Researcher: The target is a DUF4398 domain-containing protein from a Gemmatimonadaceae bacterium, possibly just one domain of it: MPIPGLPEPSIRLALLALAAGLAACAGGNDPQKQLKTLQSWQASVSLTTDAVHRGWAPRRYGAQLRDRASAALNESRKAPPKAASPSALDELRRAERELAERIDTLGRAVAP

The starting binder is a nanobody, numbered sequentially rather than by an antibody scheme: EVQLVESGGGLVQAGGSLRLSCVASGITLSKYLLAWYRQPPGNERDWVATIDLFLTYYADSVKGRFTVSRDNAKNTLYLQMNSLEPEDTATYYCWDFGNKIWGQGTLVTVSS

In silico complex, binder last:
């Protein structure tokens, strides 16, 4: 019998916790989970920038994504992962710098 | 072969609801940015809604009435449309930003 508290819907809760974990992180995160979240923001920001440039997404919604990605970046910087090796931490910091650069690019795409 | 196929369109009375589906075949829907657009008769294609891994975005004209969602196991993007108005009459298209592919469209007609 599986351990109580791990029902089938926990996959959906894990996905919500991933997104919420960046916003609600209080004790540090798994470094691989944190990195994957940063990389997902990188991809979303870049695709949104392209959509704004092509006129397929309104600048207002691009600005909303920029703001939320900025908040996610700030949360990542304040919540170092538990038990991260020096190389894992270096990788996270590189991903944060890359996200910051992509956020800046989106900011210019949505500027009046 | 490689295509997005929309379905679920039809004739509906004002105030009614429809659920559109966009099924990818021959390719996996991008995990990042997917969107719905619509083309009213005699008009240009307008953006309706976007879903990325973290957030959903809606055009002001549909906010609160339409909900975009996805089911990765079924390789399908959805648009739940409630409280339909005659102004919602259009051909609805799905777009996959990552794979850069359009669907063929499904017609929605909302009668008074």
């Amino acid at each position: 019998m599986p351990i109580p508290g791990l029902p089938e819907p926990s996959i959906r809760l894990a996905l919500l916790a991933l997104a919420a974990g960046l916003a609600a992180c209080a004790g540090g995160n798994d470094p691989q989970k944190q990195l994957k979240t940063l990389q997902s923001w990188q991809a979303s920001v870049s695709l949104t920038t392209d959509a704004v440039h092509r006129g397929w997404a309104p600048r207002r919604y691009g600005a909303q994504l920029r703001d939320r990605a900025s908040a996610a970046l700030n949360e990542s910087r304040k919540a170092p992962p538990k038990a991260a090796s020096p190389s894992a931490l270096d990788e996270l910091r590189r991903a944060e710098r890359e996200l910051a650069e992509r956020i800046d690019t989106l900011g210019r795409a949505v500027a009046p | 072969e490689v295509q997005l196929v929309e379905s679920g369109g039809g004739l509906v009375q004002a105030g009614g609801s429809l659920r559109l589906s966009c099924v990818a075949s021959g390719i996996t829907l991008s995990k990042y940015l997917l969107a719905w657009y619509r083309q009213p008769p005699g008009n240009e294609r307008d953006w309706v809604a976007t879903i990325d891994l973290f957030l959903t975005y809606y055009a002001d004209s549909v906010k609160g009435r339409f909900t975009v969602s996805r089911d990765n196991a079924k390789n399908t993007l959805y648009l739940q449309m409630n409280s339909l108005e005659p102004e919602d009459t259009a051909t609805y298209y799905c777009w996959d930003f990552g794979n850069k592919i359009w669907g063929q469209g499904t017609l929605v007609t909302v009668s008074s």

Where is the site?

Modeller: It is mostly helical, centred on the target's Ser40 to Arg68, including a loop around Trp56, with a few residues from nearer the N-terminus. Every structure and binding effect here is computed, and none is measured. The starting binder, whose placement is uncertain, is our first template, meaning the best design so far, on which each variant is built.

Researcher: How does Phe54Pro, in the binder's CDR2, compare with the template?

Modeller: It probably underperforms it. Proline removes an aromatic ring and restricts the backbone, but neither version has a reliable placement, so contacts cannot explain the result. Phe54 stays.

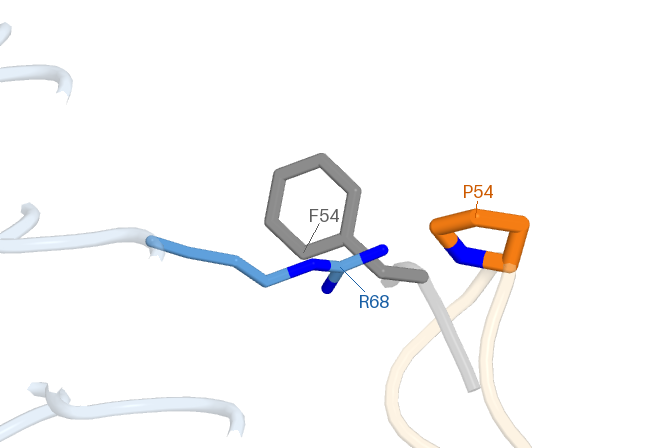
Phe54Pro near the target's Arg68, with the old side chain gray, the new one orange and target residues blue. In every panel, a dashed line is a polar contact in that particular model; the text follows the consensus of the predictions, so the two can differ.

Researcher: Tell me whether Leu34Val in CDR1, together with Phe97Tyr in CDR3, affects binding.

Modeller: It seems to: predicted binding improves greatly, and this becomes the template. The binder now has a defined pose. Tyr97 lies against the target's Leu47, Asp50, Ala51 and Trp56, and hydrogen-bonds to Asp50, which phenylalanine's side chain cannot do. Val34 makes no consistent target contact but could influence the binder's shape, so neither replacement can take the credit alone.

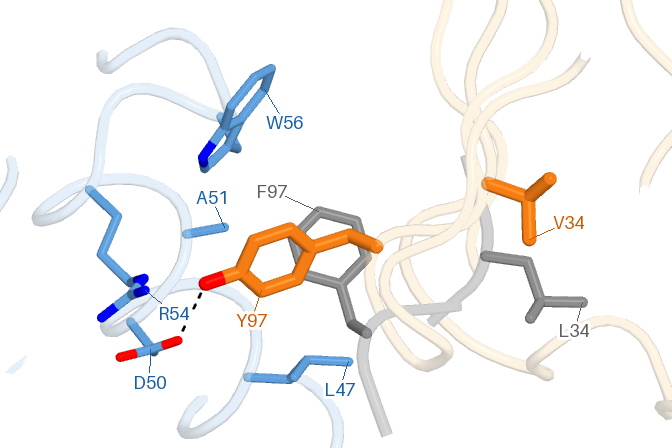
Leu34Val and Phe97Tyr, with the target's Leu47, Asp50, Ala51, Arg54 and Trp56.

Researcher: Briefly: Lys31Pro, in CDR1, and binding?

Modeller: It is predicted to improve it, so Pro31 joins the template. Neither residue keeps contact with the target, yet the pose shifts. Proline may stiffen the loop in a useful shape, though the contacts don't establish that.

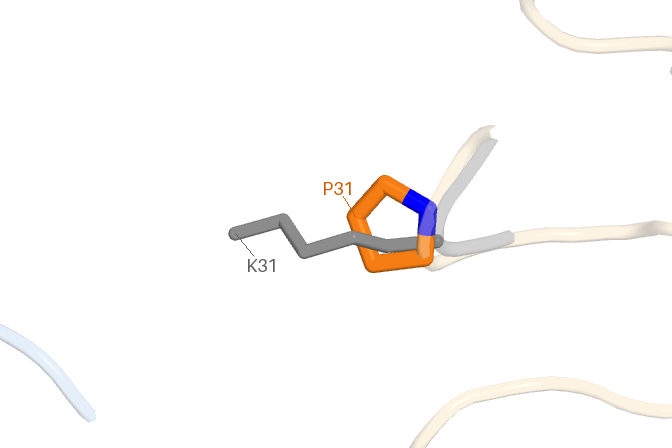
Lys31Pro, with no target residue near enough to be drawn.

Researcher: Would Leu55Ile with Tyr57Gly, both in CDR2, be a step backward?

Modeller: No, the prediction is more like standing still, and the template is unchanged. Ile55 keeps leucine's contacts with the target's Tyr61, Gln64, Leu65 and Arg68. Gly57 only grazes Tyr61 and Gln64, where tyrosine lay against both and Arg60.

The binder's Trp47 gains contact with Tyr61, and its Thr56 backbone bonds to Gln64. However, its Phe54 backbone loses a hydrogen bond to Arg68, and its Lys63 nears the like-charged Arg60. These changes may cancel out.

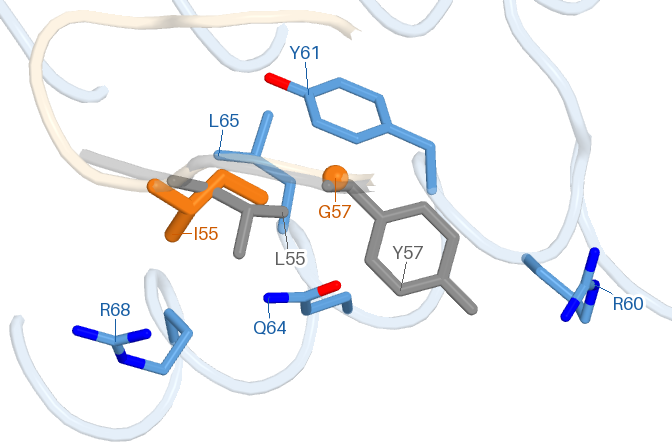
Leu55Ile and Tyr57Gly, with the target's Arg60, Tyr61, Gln64, Leu65 and Arg68.

Researcher: If we swap in Tyr57Leu, does the binder hold on any differently?

Modeller: Yes, it is expected to hold on better, and Leu57 is carried forward. Like tyrosine, it rests against the target's Arg60, Tyr61 and Gln64. What is new is backbone hydrogen bonding, from the binder's Leu55 to Tyr61 and its Tyr58 to Arg60. Leucine may let CDR2 settle more closely while still covering that surface.

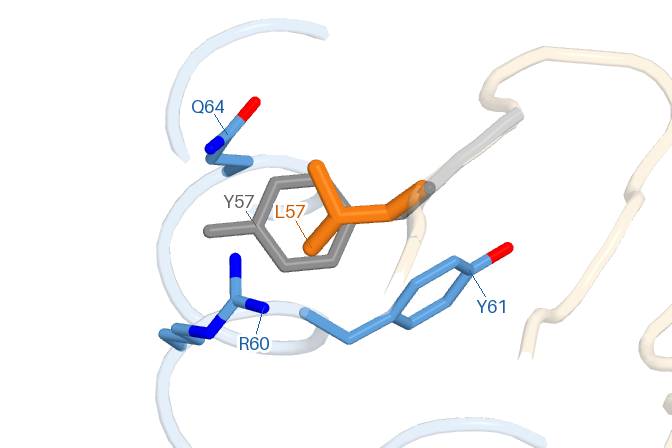
Tyr57Leu, with the target's Arg60, Tyr61 and Gln64.

Researcher: What does Asp52Leu, in CDR2, do to binding?

Modeller: It sharply weakens predicted binding, so Asp52 stays. Aspartate hydrogen-bonds to the target's Ser44. Leucine's side chain cannot, and the binder no longer has a dependable placement. That suggests this polar contact helps position it.

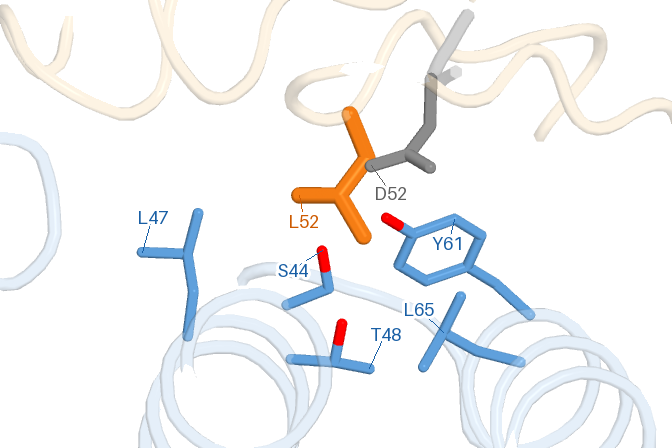
Asp52Leu, with the target's Ser44, Leu47, Thr48, Tyr61 and Leu65.

Researcher: How does Gly98Asn, in CDR3, compare with the template?

Modeller: It probably matches it, and Gly98 remains. Glycine just brushes the target's Ile11 and Leu47, while asparagine sits more fully against Leu47. A polar amide presumably gains little from a hydrocarbon neighbour.

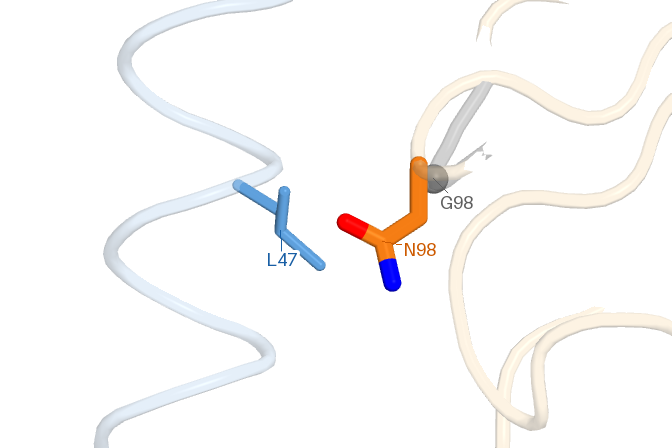
Gly98Asn beside the target's Leu47.

Researcher: Tell me whether Leu57Ile affects binding.

Modeller: It seems to: modelled binding weakens greatly, so Leu57 stays. Isoleucine still meets the target's Tyr61 and Gln64 but loses Arg60. The pose shifts, and the binder's Leu55 backbone loses its bond to Tyr61. Isoleucine is the same size as leucine but branches next to the backbone, which may disturb how CDR2 sits.

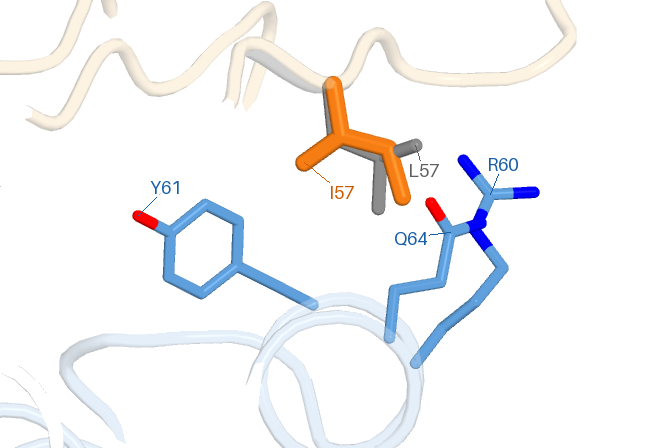
Leu57Ile, with the target's Arg60, Tyr61 and Gln64.

Researcher: Briefly: Tyr32Asp, in CDR1, and binding?

Modeller: It is predicted to impair it severely, and Tyr32 is kept. The ring spreads across the target's Ser40, Ala43, Ser44 and Leu47, whereas aspartate reaches only Ser44, and the pose shifts. A short, charged side chain seems unable to cover this uncharged helix face.

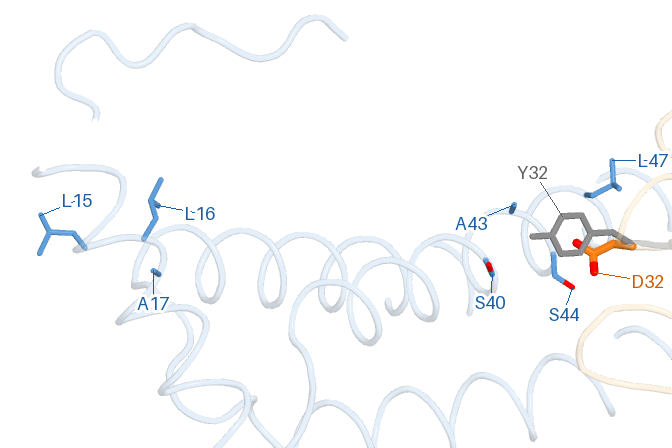
Tyr32Asp, with target residues including Ser40, Ala43, Ser44 and Leu47.

Researcher: Would Leu29Ile in CDR1, with Asp52Val in CDR2, be a step backward?

Modeller: Yes, computed binding worsens greatly, and neither is kept. Leu29 has no lasting target contact, while Asp52 supplies the hydrogen bond to the target's Ser44. With both replaced, the pose becomes uncertain. Losing that bond would fit the Asp52Leu result, but Ile29 may contribute too.

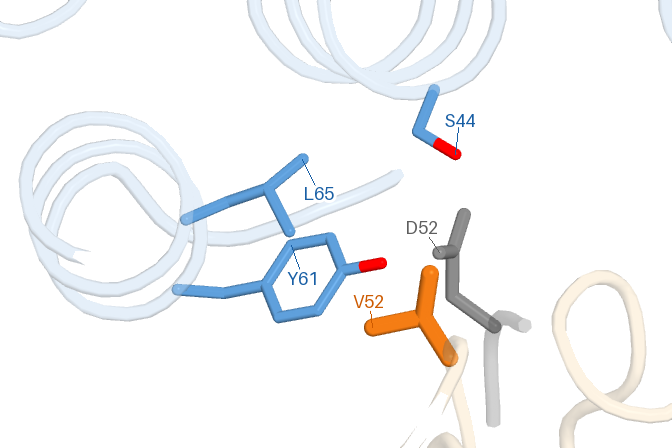
Asp52Val, with the target's Ser44, Tyr61 and Leu65.

Researcher: If we swap in Lys100Asp, in CDR3, does the binder hold on any differently?

Modeller: Yes, it is expected to lose some hold, so Lys100 stays. Both residues touch the target's Leu6. Aspartate adds a salt bridge with Arg12, and the binder's Tyr32 gains a hydrogen bond to the backbone of Ser40. These gains don't explain the decline, and they show that a new salt bridge need not mean a better design.

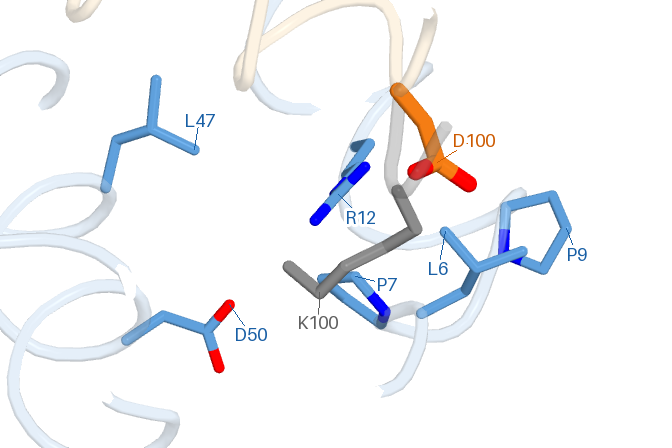
Lys100Asp, with target residues including Leu6, Arg12 and Asp50.

Researcher: What does Leu55Met do to binding?

Modeller: It weakens it in the prediction, and Leu55 remains. Methionine still lies against the target's Tyr61, Gln64, Leu65 and Arg68, but the backbone hydrogen bond to Tyr61 disappears. The longer, more flexible side chain may seat this part of CDR2 less precisely.

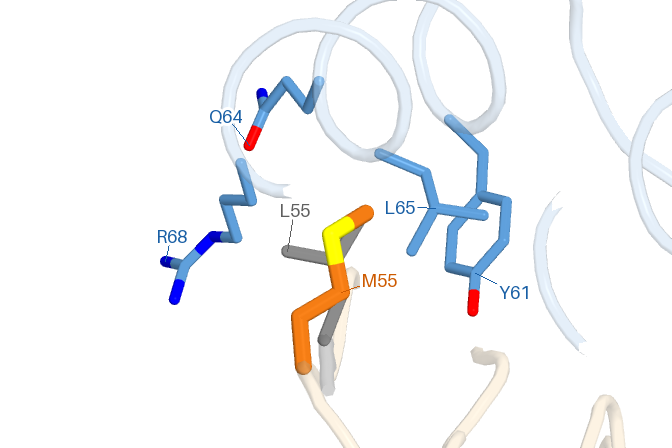
Leu55Met, with the target's Tyr61, Gln64, Leu65 and Arg68.

Researcher: How does Leu55Val compare with the template?

Modeller: It probably underperforms it by a wide margin, so it is dropped. The pose shifts, and valine meets the target's Trp41 and Arg68, giving up Tyr61, Gln64 and Leu65. The binder's Leu33 loses Thr48, and its Phe54 loses Ser44 and the backbone bond to Arg68. The binder's Trp47 now touches Tyr61 and its Leu57 touches Leu65, apparently without compensating. Valine may be too short to fill leucine's place.

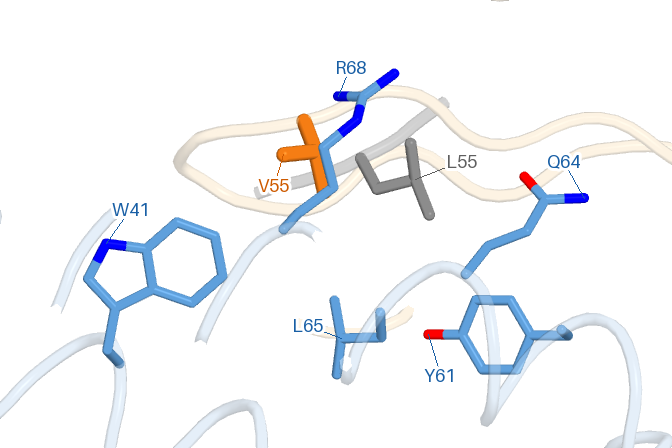
Leu55Val, with the target's Trp41, Tyr61, Gln64, Leu65 and Arg68.

Researcher: Tell me whether Tyr58Met, in CDR2, affects binding.

Modeller: It doesn't appear to in the model, and Tyr58 stays. This position hydrogen-bonds to the target's Arg60 through its backbone, which methionine does too, so the ring seems dispensable.

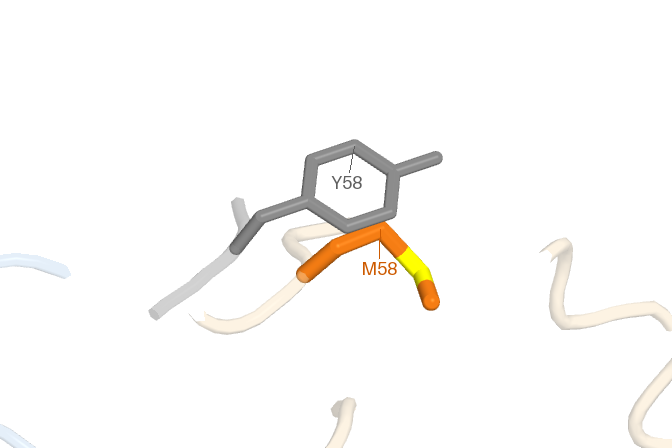
Tyr58Met, with no target residue close enough to be shown.

Researcher: Briefly: Leu55Ile by itself, and binding?

Modeller: It is predicted to impair it greatly, so Leu55 is kept. Isoleucine retains the target's Tyr61, Gln64, Leu65 and Arg68 as neighbours, but backbone bonds are lost from position 55 to Tyr61 and from the binder's Phe54 to Arg68.

Ile55 was tolerated alongside Gly57, but that comparison was with an earlier template that lacked the Tyr61 bond anyway, and glycine may have given the loop room to adjust. The cost seems to depend on the surrounding residues.

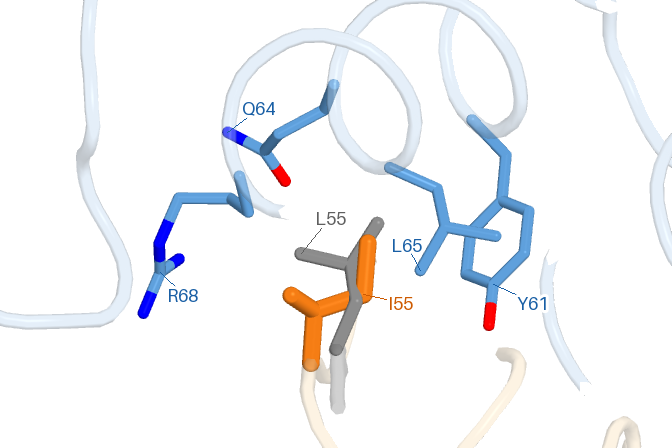
Leu55Ile, with the target's Tyr61, Gln64, Leu65 and Arg68.

Researcher: Would Tyr32Asn in CDR1, with Tyr58Asp in CDR2, be a step backward?

Modeller: Yes, predicted binding worsens sharply, and neither is carried forward. Asn32 touches only the target's Ser44, losing Ser40, Ala43 and Leu47, while Asp58 keeps the backbone bond to Arg60. The resemblance to Tyr32Asp points to the missing ring at 32, though an effect of Asp58 cannot be excluded.

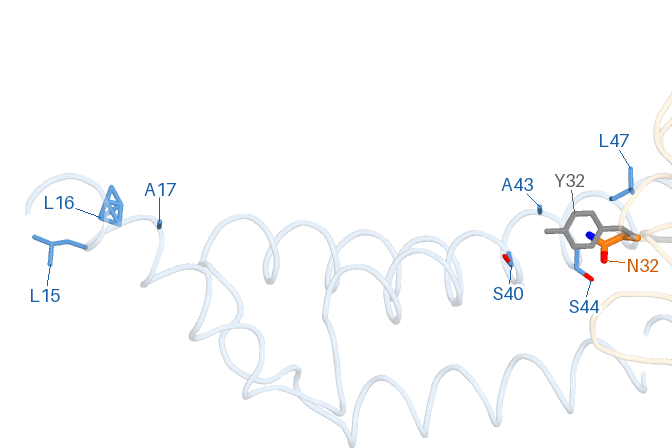
Tyr32Asn, with target residues including Ser40, Ala43, Ser44 and Leu47.

Researcher: If we swap in Thr50Ile, in CDR2, does the binder hold on any differently?

Modeller: Not really; the prediction is much as before, and Thr50 stays. Isoleucine keeps threonine's contact with the target's Tyr61 and adds Pro58. But the pose shifts and the binder's Tyr32 leaves Leu47, perhaps trading one hydrophobic contact for another.

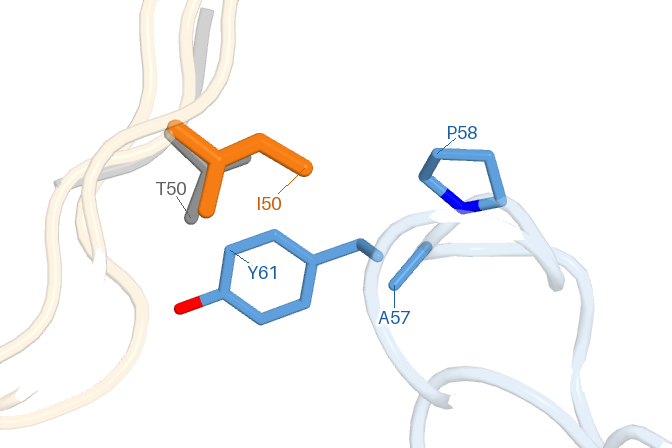
Thr50Ile, with the target's Ala57, Pro58 and Tyr61.

Researcher: Which design comes out best overall?

Modeller: The one carrying Lys31Pro, Leu34Val, Tyr57Leu and Phe97Tyr. Its predicted binding is far better than at the start, and its interface is modelled with confidence: EVQLVESGGGLVQAGGSLRLSCVASGITLSPYLVAWYRQPPGNERDWVATIDLFLTLYADSVKGRFTVSRDNAKNTLYLQMNSLEPEDTATYYCWDYGNKIWGQGTLVTVSS

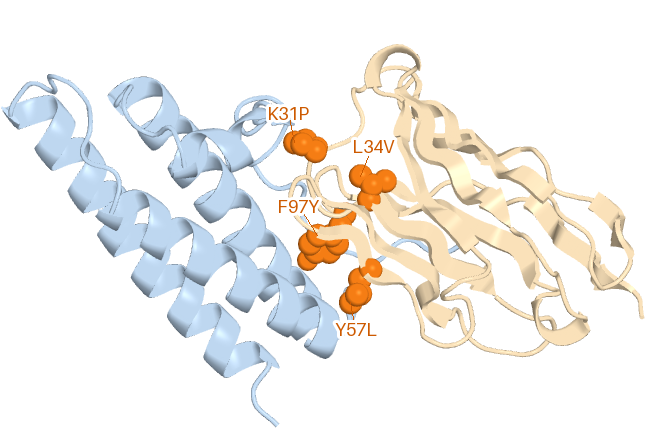
The final complex, with the target pale blue, the binder pale orange and side chains that differ from the start as orange spheres.

Researcher: So what does this target want from a binder?

Modeller: The predictions favor a broad ring at binder position 32, covering the target's helix from Ser40 to Leu47, and aspartate at 52, bonding to Ser44. They favor leucine at both 55 and 57, along the target's Arg60 to Arg68, where CDR2 also forms backbone hydrogen bonds. Proline is preferred to lysine at 31, and lysine to aspartate at 100. Tyr97, introduced with Val34, suits a hydrophobic patch edged by the target's Asp50.

The binder's Phe54 and Leu33 add further cover. Its Tyr37, Trp95 and Trp102 surround the target's Trp56, and its Asp60 pairs with Arg60, though no variant probes those four. Positions 50, 58 and 98 each tolerate a replacement without benefit.

The predictions argue against short polar residues at 32, aliphatic ones at 52, and isoleucine, valine or methionine in place of either leucine where tried singly. Along that helix, side-chain shape and intact backbone bonds appear to matter more than hydrophobicity alone.